Nanobody substitutions against a Bacillus SMI1/KNR4 family protein

The target is an SMI1/KNR4 family protein from Bacillus; the sequence shown may be one domain of it. The binder is a nanobody (VHH) of 125 residues. Both chains are numbered sequentially from their first residue, so the nanobody numbers do not follow an antibody scheme.

Target sequence: MDRDHISQLLPLKICNGWSVVLNNLSSEKRMQEKYELLKLQNEKRNAVIKVIFENDQYHVKVAGLKTEKIYEEKSFNEIEQLLEELEYQIWTVGSGVLEGLQPLSQHVPNFLRLKIPEGWTVDYISLKDTDPKTLEANDDAWLFDFNQDLLQISHKAKNLLLDVGWYPEGDPTGSYGIELIKNGDWENPLEDIMCTGLKELTTQLDHIFMKEMKNEY
Starting nanobody: QVQLVESGGGSVQAGGSLRLSCAASGRTFYIKNTAWFRQAPGKERENVAVIMRPAGYTYYAESVKGRFTISRDNAKNTVYLQMNSLKPEDTAVYYCAAEQVDLDSDGEIQRTIYWGQGTQVTVSS

Predicted starting complex, target first:
Amino acid sequence: MDRDHISQLLPLKICNGWSVVLNNLSSEKRMQEKYELLKLQNEKRNAVIKVIFENDQYHVKVAGLKTEKIYEEKSFNEIEQLLEELEYQIWTVGSGVLEGLQPLSQHVPNFLRLKIPEGWTVDYISLKDTDPKTLEANDDAWLFDFNQDLLQISHKAKNLLLDVGWYPEGDPTGSYGIELIKNGDWENPLEDIMCTGLKELTTQLDHIFMKEMKNEY
Amino acid sequence: QVQLVESGGGSVQAGGSLRLSCAASGRTFYIKNTAWFRQAPGKERENVAVIMRPAGYTYYAESVKGRFTISRDNAKNTVYLQMNSLKPEDTAVYYCAAEQVDLDSDGEIQRTIYWGQGTQVTVSS
Repeated sequence: MDRDHISQLLPLKICNGWSVVLNNLSSEKRMQEKYELLKLQNEKRNAVIKVIFENDQYHVKVAGLKTEKIYEEKSFNEIEQLLEELEYQIWTVGSGVLEGLQPLSQHVPNFLRLKIPEGWTVDYISLKDTDPKTLEANDDAWLFDFNQDLLQISHKAKNLLLDVGWYPEGDPTGSYGIELIKNGDWENPLEDIMCTGLKELTTQLDHIFMKEMKNEY
Repeated sequence: QVQLVESGGGSVQAGGSLRLSCAASGRTFYIKNTAWFRQAPGKERENVAVIMRPAGYTYYAESVKGRFTISRDNAKNTVYLQMNSLKPEDTAVYYCAAEQVDLDSDGEIQRTIYWGQGTQVTVSS
């Protein structure tokens, strides 16, 4: 079976306001040439985050979107060190630290890591990496982390909106609902899927991304 | 059950402006999407604009893009359609619609669409 691009991507905590301009960030260890791995931009924060592989190292750069001022530049030999810094920068820059604002949390929240390909913008995320199958029915997480507003991402060039919620809100017997809409046509969604587990949710999202990249939407 | 009441329709000369309101009441907690549709005499109903919570994603039909603006006031459970640079071809009955998402008794996703009764917009040349 041919390996697809989505299966090769490393999943990331990409938070509110970030557009994925380019995503080639892979778990494969053979980076043999200069290679753009990731470009994220956030218009609200006037910021760009880039990752390149060059000279056998990963390079993370945080810059102004319009000014090209460089705020941060770091290099790492190991992918895990890169990922830690990258997710920290996504969260803190997305929270407005370049403008002197404070993040709502000093630590990167436990958002579900996603393999979001180029062309998508994260409009809203509160979706956590908590598997509902591991929770007791009386867990407070049902009240705070399982509502109908978990993930909303858009592909502006194709007029696609991907929405994820938990239904009914706060109900341990409920389900994730995944809806893909084109051109605002919620009466005829392109995808309308339910599932009850975090692994199943991730599989369905990756499949939708793969179909989008194949121009099947 | 959700009830939608449109207001703000009327007659205006070409080039004028109108603002429509769609006030929602009842079990509004689960509403995900609100849209404006329009239907001119002898034509099929068409989607004019959509707004979705929580991020405020918007969509506009090409025929109105740049002239119409949809917005939402969550505190009032009201969605607005600001219509500028109106043309005679904008003459139609305008309907708001809202999508509620829930589970049915069998644990399956159920999507319910509520419609308002409509408000007439007439644009004279």

The site on the target is built mostly from strands and loops. It offers acidic residues (D149, D163, E179, E187, D192), greasy ones (L161, I181, M194) and two large aromatics, Y167 and W186. All three CDRs of the nanobody reach it. In CDR1, K32 sits among the target's D149 and D163; in CDR2, Y57 and Y59 pack on the strands and a nearby loop; in CDR3, R111 pairs with the target's E179 and D192.

No binding measurement supports anything below: structures and outcomes alike are computed. Each candidate is compared with the baseline, the best design so far, which at first is the starting nanobody.

1. Candidate 1 carries the substitution Y57Q in CDR2. Predicted affinity decreases, and the baseline stays. Y57 packs on the target's S154 and L161; Q57 packs on D123 instead. A likely reason is that a polar side chain replaces an aromatic one and the greasy contact with L161 goes.

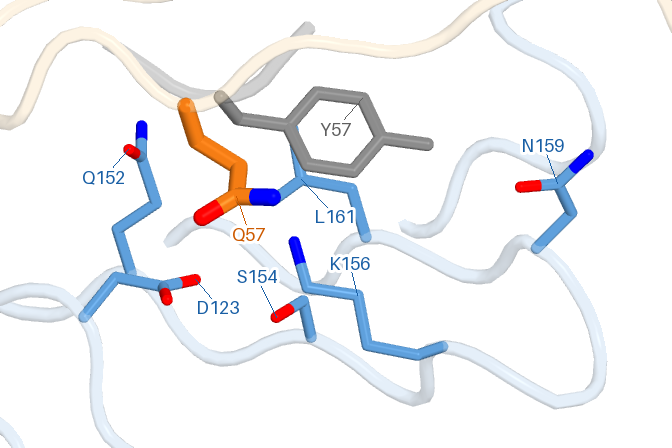
Close-up of Y57Q, with the old side chain gray, the new one orange and target residues including D123, S154 and L161 blue. Only one of the repeated predictions is pictured each time, with dashes for its possible hydrogen bonds; the text goes by what most predictions agree on, which may be fewer bonds.

2. Candidate 2 combines N33D in CDR1 with Y59N in CDR2. It is expected to be a much weaker binder, so neither substitution is kept. In the baseline, N33 packs on the target's W186 and Y59 on N183 and G184. The model places neither new side chain reliably, so the contacts cannot explain the loss or divide it between the two.

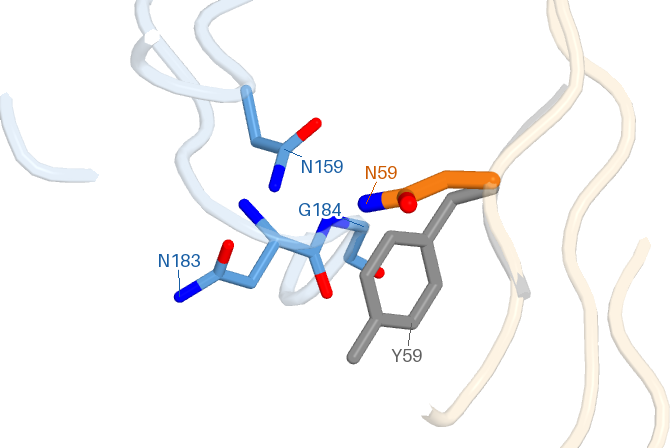
Close-up of Y59N, laid onto the earlier design's pose, with target residues N159, N183 and G184.

3. Candidate 3 returns to position 57 with Y57T. Predicted affinity is essentially unchanged, and the baseline keeps Y57. T57 gives up the contact with the target's S154 but still packs on L161, and it adds a hydrogen bond to Q152. Keeping the L161 contact may be what separates this substitution from Y57Q.

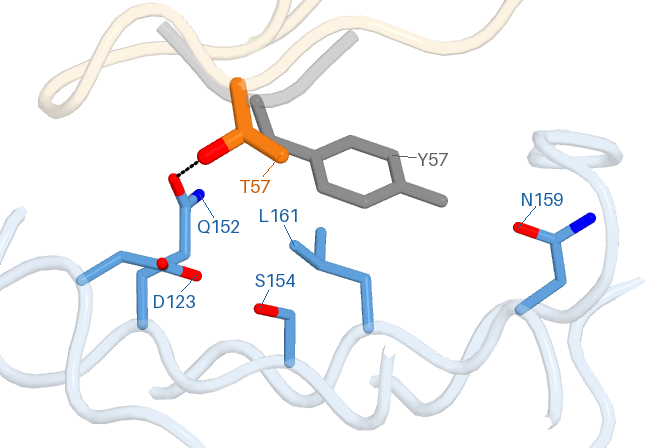
Close-up of Y57T, with target residues D123, Q152, S154, N159 and L161.

4. Candidate 4 pairs F29Y in CDR1 with Y59Q in CDR2. The result is a large predicted loss, and the baseline is retained. F29 packs on the target's E169, and Y59 on N183 and G184. Neither replacement has a dependable modelled position, so the cause stays open, as does each substitution's share.

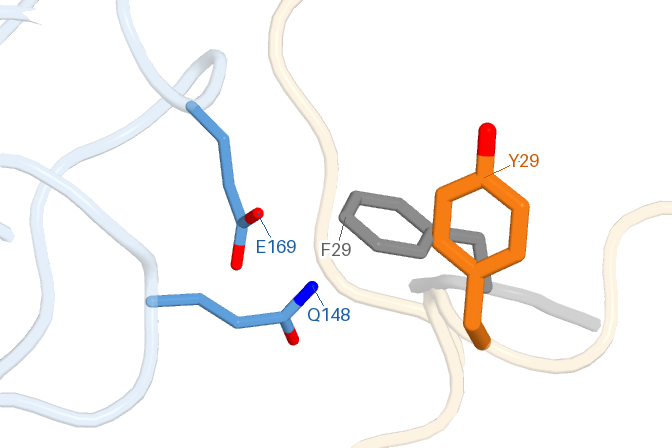
Close-up of F29Y, laid onto the earlier design's pose, with target residues Q148 and E169.

5. Candidate 5 makes one substitution in CDR3, E99R. Predicted affinity increases by a wide margin, and this design becomes the baseline. E99 packs on the target's W186 but lies close to E179, which carries the same negative charge. R99 keeps the W186 packing, forms a salt bridge with E179 and hydrogen-bonds to the backbone of W186. Turning a repulsion into an attraction is the probable reason.

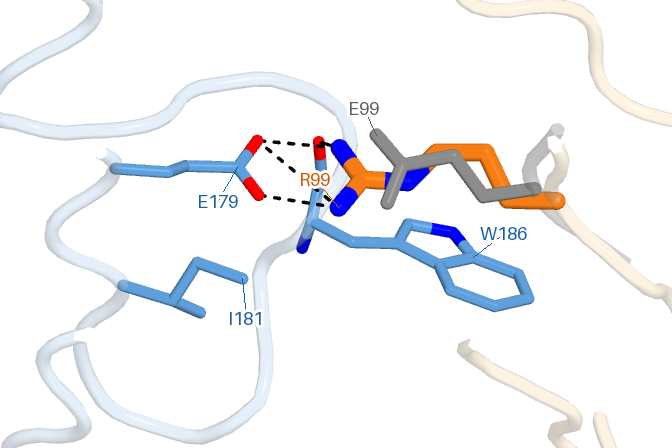
Close-up of E99R, with target residues E179, I181 and W186.

6. Candidate 6 tests Y59R in CDR2, alone. It is expected to be a far weaker binder, and R59 is not carried forward. Y59 packs on the target's N183 and G184, whereas R59 holds no lasting contact. The whole pose shifts, and contacts from F29 to E169, R53 to Q148 and A55 to D123 disappear. Arginine, long and charged, seems a poor stand-in for the aromatic ring here.

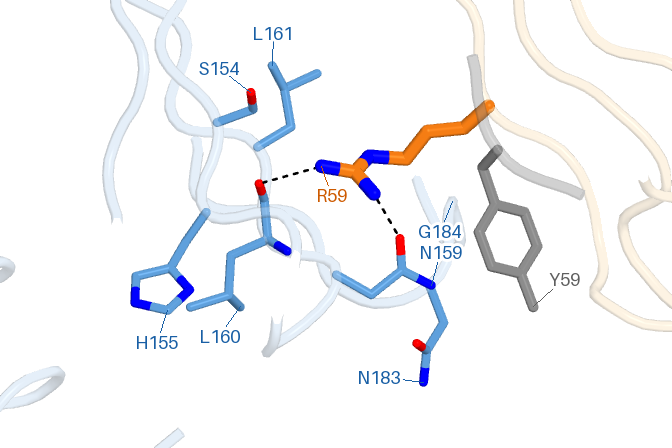
Close-up of Y59R, with target residues including N159, L161, N183 and G184.

7. Candidate 7 changes two CDR1 residues, Y30I and N33E. There is a large predicted loss, and the baseline stands. Y30 makes only marginal contact with the target's Q148 and E169, while N33 packs on W186. The new side chains cannot be placed with confidence, so the structure gives no explanation and the two effects cannot be separated.

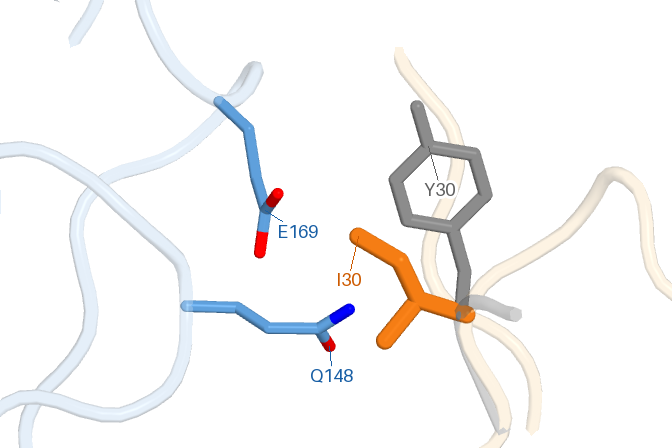
Close-up of Y30I, laid onto the earlier design's pose, with target residues Q148 and E169.

8. Candidate 8 introduces A35R in CDR1. Predicted affinity decreases sharply, and A35 remains. The small A35 packs on the target's W186. R35 does too, and gains a salt bridge with E187. Around it, however, F37 and A97 lose their packing on W186, and R99 loses its hydrogen bond to the W186 backbone. The larger side chain probably disturbs its neighbors by more than the new charge pair repays.

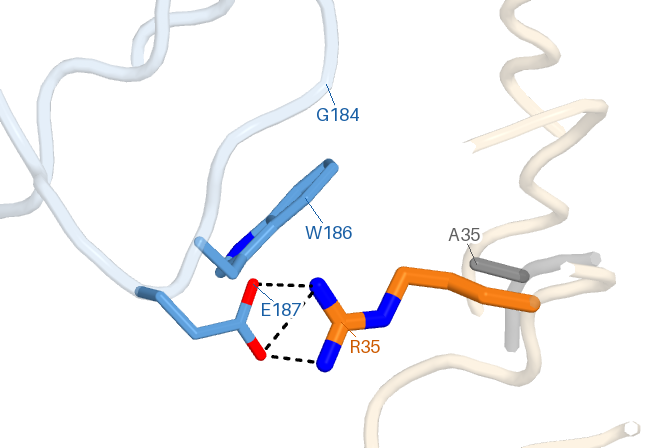
Close-up of A35R, with target residues G184, W186 and E187.

9. Candidate 9 places a large aromatic in CDR2 with V50Y. It is expected to be a much weaker binder, so V50 is kept. Both V50 and Y50 pack on the target's G184, and M52 even gains contact with Q152. The listed contacts therefore do not account for the drop; the extra bulk may be the problem.

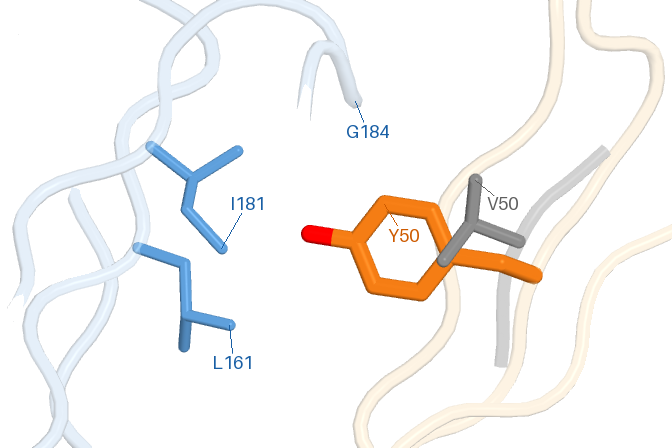
Close-up of V50Y, with target residues L161, I181 and G184.

10. Candidate 10 joins N33Y in CDR1 to R99E in CDR3, the latter restoring the starting residue. The pair brings a large predicted loss, and the baseline keeps N33 and R99. Y33 reaches more of the target than N33 does, packing on L161 and I181 as well as W186. But E99 again lies near the like-charged E179, and the salt bridge is gone. R53 also loses its salt bridge with D149. Candidate 5 suggests that the charge reversal matters; what Y33 contributes cannot be told.

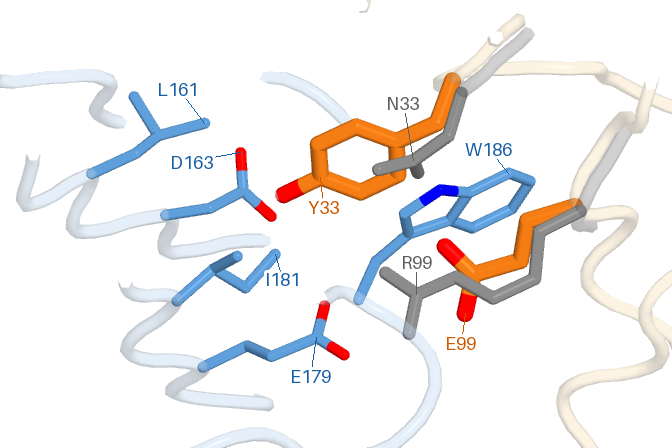
Close-up of R99E and N33Y, with target residues L161, D163, E179, I181 and W186.

11. Candidate 11 swaps a greasy CDR3 residue for a charged one, I113K. Predicted affinity decreases, and I113 stays in the baseline. I113 packs on the target's E187; K113 does the same and adds a salt bridge. Elsewhere, R99 loses its hydrogen bond to the W186 backbone and F37 its packing on W186, though V50 and Y59 each gain a contact. The losses around W186 may outweigh the new charge pair.

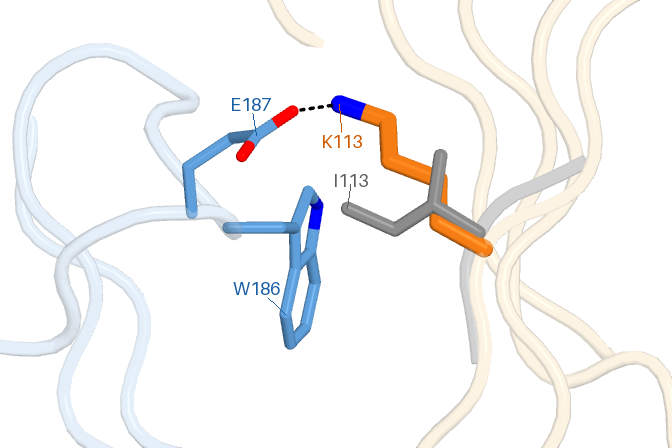
Close-up of I113K, with target residues W186 and E187.

12. Candidate 12 reverses a charge in CDR1 with K32D. It is expected to be a far weaker binder, and K32 is retained. K32 forms salt bridges with the target's D149 and D163 and hydrogen bonds to Y167 and the backbone of Q148. D32 keeps none of these and sits near E179, another acid. Putting a negative charge into an acidic patch is the likely fault.

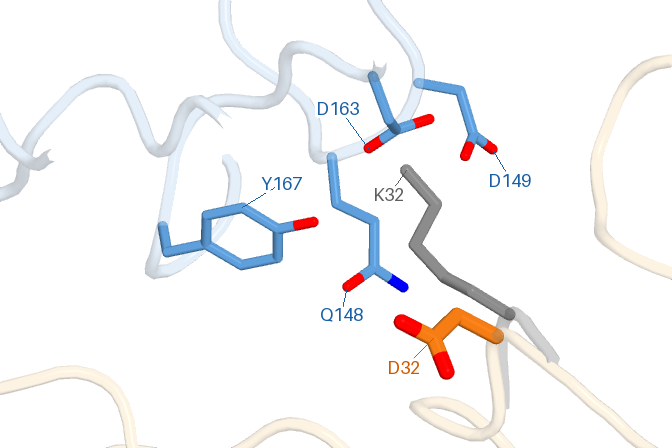
Close-up of K32D, with target residues Q148, D149, D163 and Y167.

13. Candidate 13 tries P54H in CDR2. Predicted affinity barely differs, and the baseline keeps P54. Both residues pack on the target's Y124 and D149. Among the neighbors, Y30 gains a backbone hydrogen bond to Q148 while R53 loses its own to Q152, and contacts with W186 are reshuffled. The unchanged packing at position 54 fits the flat outcome.

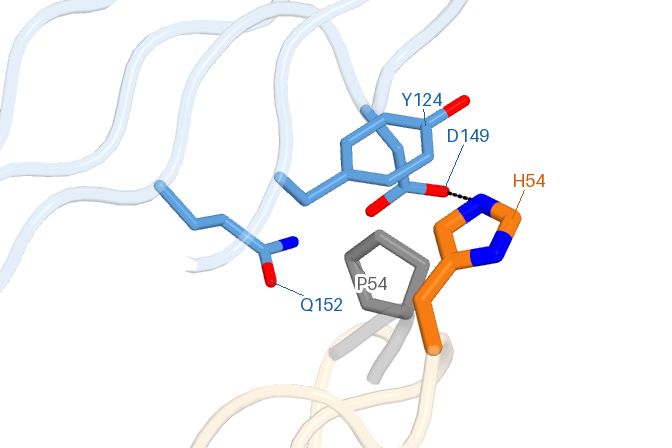
Close-up of P54H, with target residues Y124, D149 and Q152.

14. Candidate 14 reverses another charge, this time in CDR3, with R111D. A large predicted loss follows, so R111 stays. R111 forms salt bridges with the target's E179 and D192. D111 forms neither and lies near E179 with the same charge. Repulsion in place of attraction is the simplest reading.

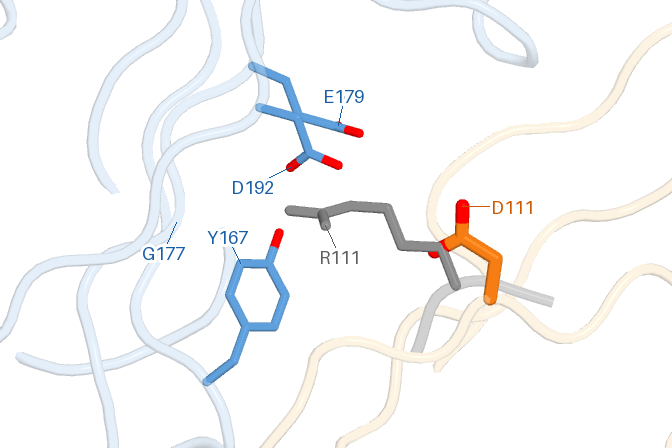
Close-up of R111D, with target residues Y167, G177, E179 and D192.

15. Candidate 15 combines N33M in CDR1 with I113T in CDR3. Predicted affinity increases, and both substitutions enter the baseline. N33 packs on the target's W186; M33 packs on W186 and I181. I113 packs on E187; T113 packs on W186 and hydrogen-bonds to W186 and E187. Y30 also gains a hydrogen bond to D149, while F29 loses its contact with E169. Greasy contact at 33 and polar contact at 113 both look favorable, but the gain cannot be assigned to either.

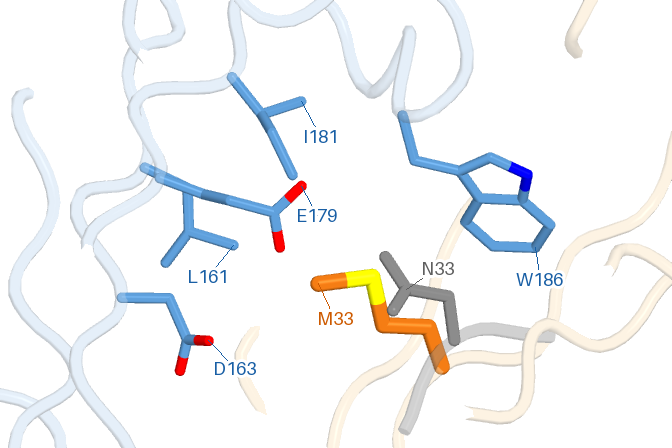
Close-up of N33M, with target residues L161, D163, E179, I181 and W186.

16. Candidate 16 makes a small CDR2 substitution, A55S. It is expected to be a stronger binder and becomes the baseline. A55 packs on the target's D123. S55 keeps that contact, packs on Q152 as well, and hydrogen-bonds to Q152 through both its backbone and its side chain. The added hydroxyl, a polar group beside a polar residue, plausibly accounts for the gain.

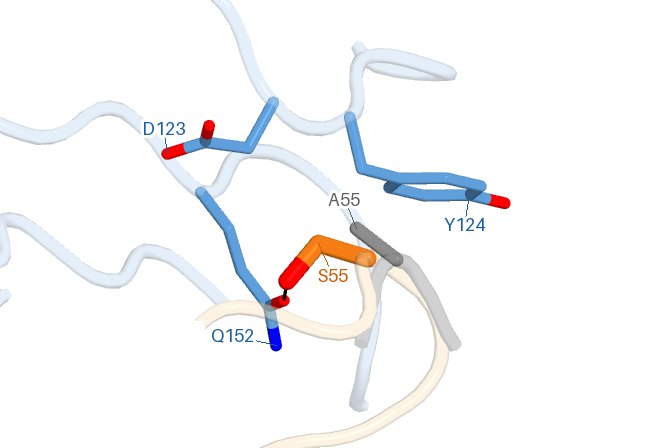
Close-up of A55S, with target residues D123, Y124 and Q152.

The overall best design is therefore candidate 16, which carries N33M, A55S, E99R and I113T. Its predicted affinity is far above that of the starting nanobody.

Final nanobody: QVQLVESGGGSVQAGGSLRLSCAASGRTFYIKMTAWFRQAPGKERENVAVIMRPSGYTYYAESVKGRFTISRDNAKNTVYLQMNSLKPEDTAVYYCAARQVDLDSDGEIQRTTYWGQGTQVTVSS

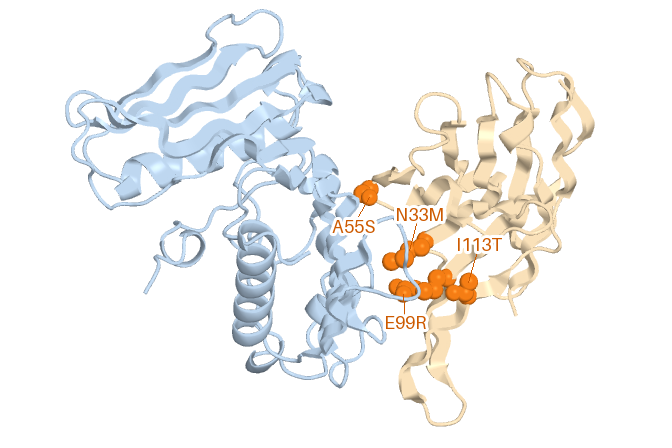
The whole final complex, target pale blue and binder pale orange, with the side chains that differ from the start as orange spheres.

What does this target want from a binder? Above all, the predictions favor positive charge facing its acids. K32 answers D149 and D163, R99 answers E179, and R111 answers D192. Acidic residues at 32 and 111 are each predicted to cost a great deal, and R99 is strongly preferred to E99.

Around W186, the predictions favor side chains that fit without crowding. A35 and V50 do better small than as arginine and tyrosine. M33 and T113 are favored as a pair, their separate shares unknown. Acids at 33 appear only in losing pairs, so they are doubtful rather than excluded. A new salt bridge is no guarantee: R35 and K113 each gain one with E187, yet both are predicted to weaken binding.

In CDR2, Y59 looks worth keeping. Arginine there is predicted to be very costly, and asparagine and glutamine appear only in losing pairs. Position 57 accepts tyrosine or threonine, both of which touch L161, but not glutamine, which does not. Serine suits position 55, beside Q152, and position 54 tolerates proline or histidine.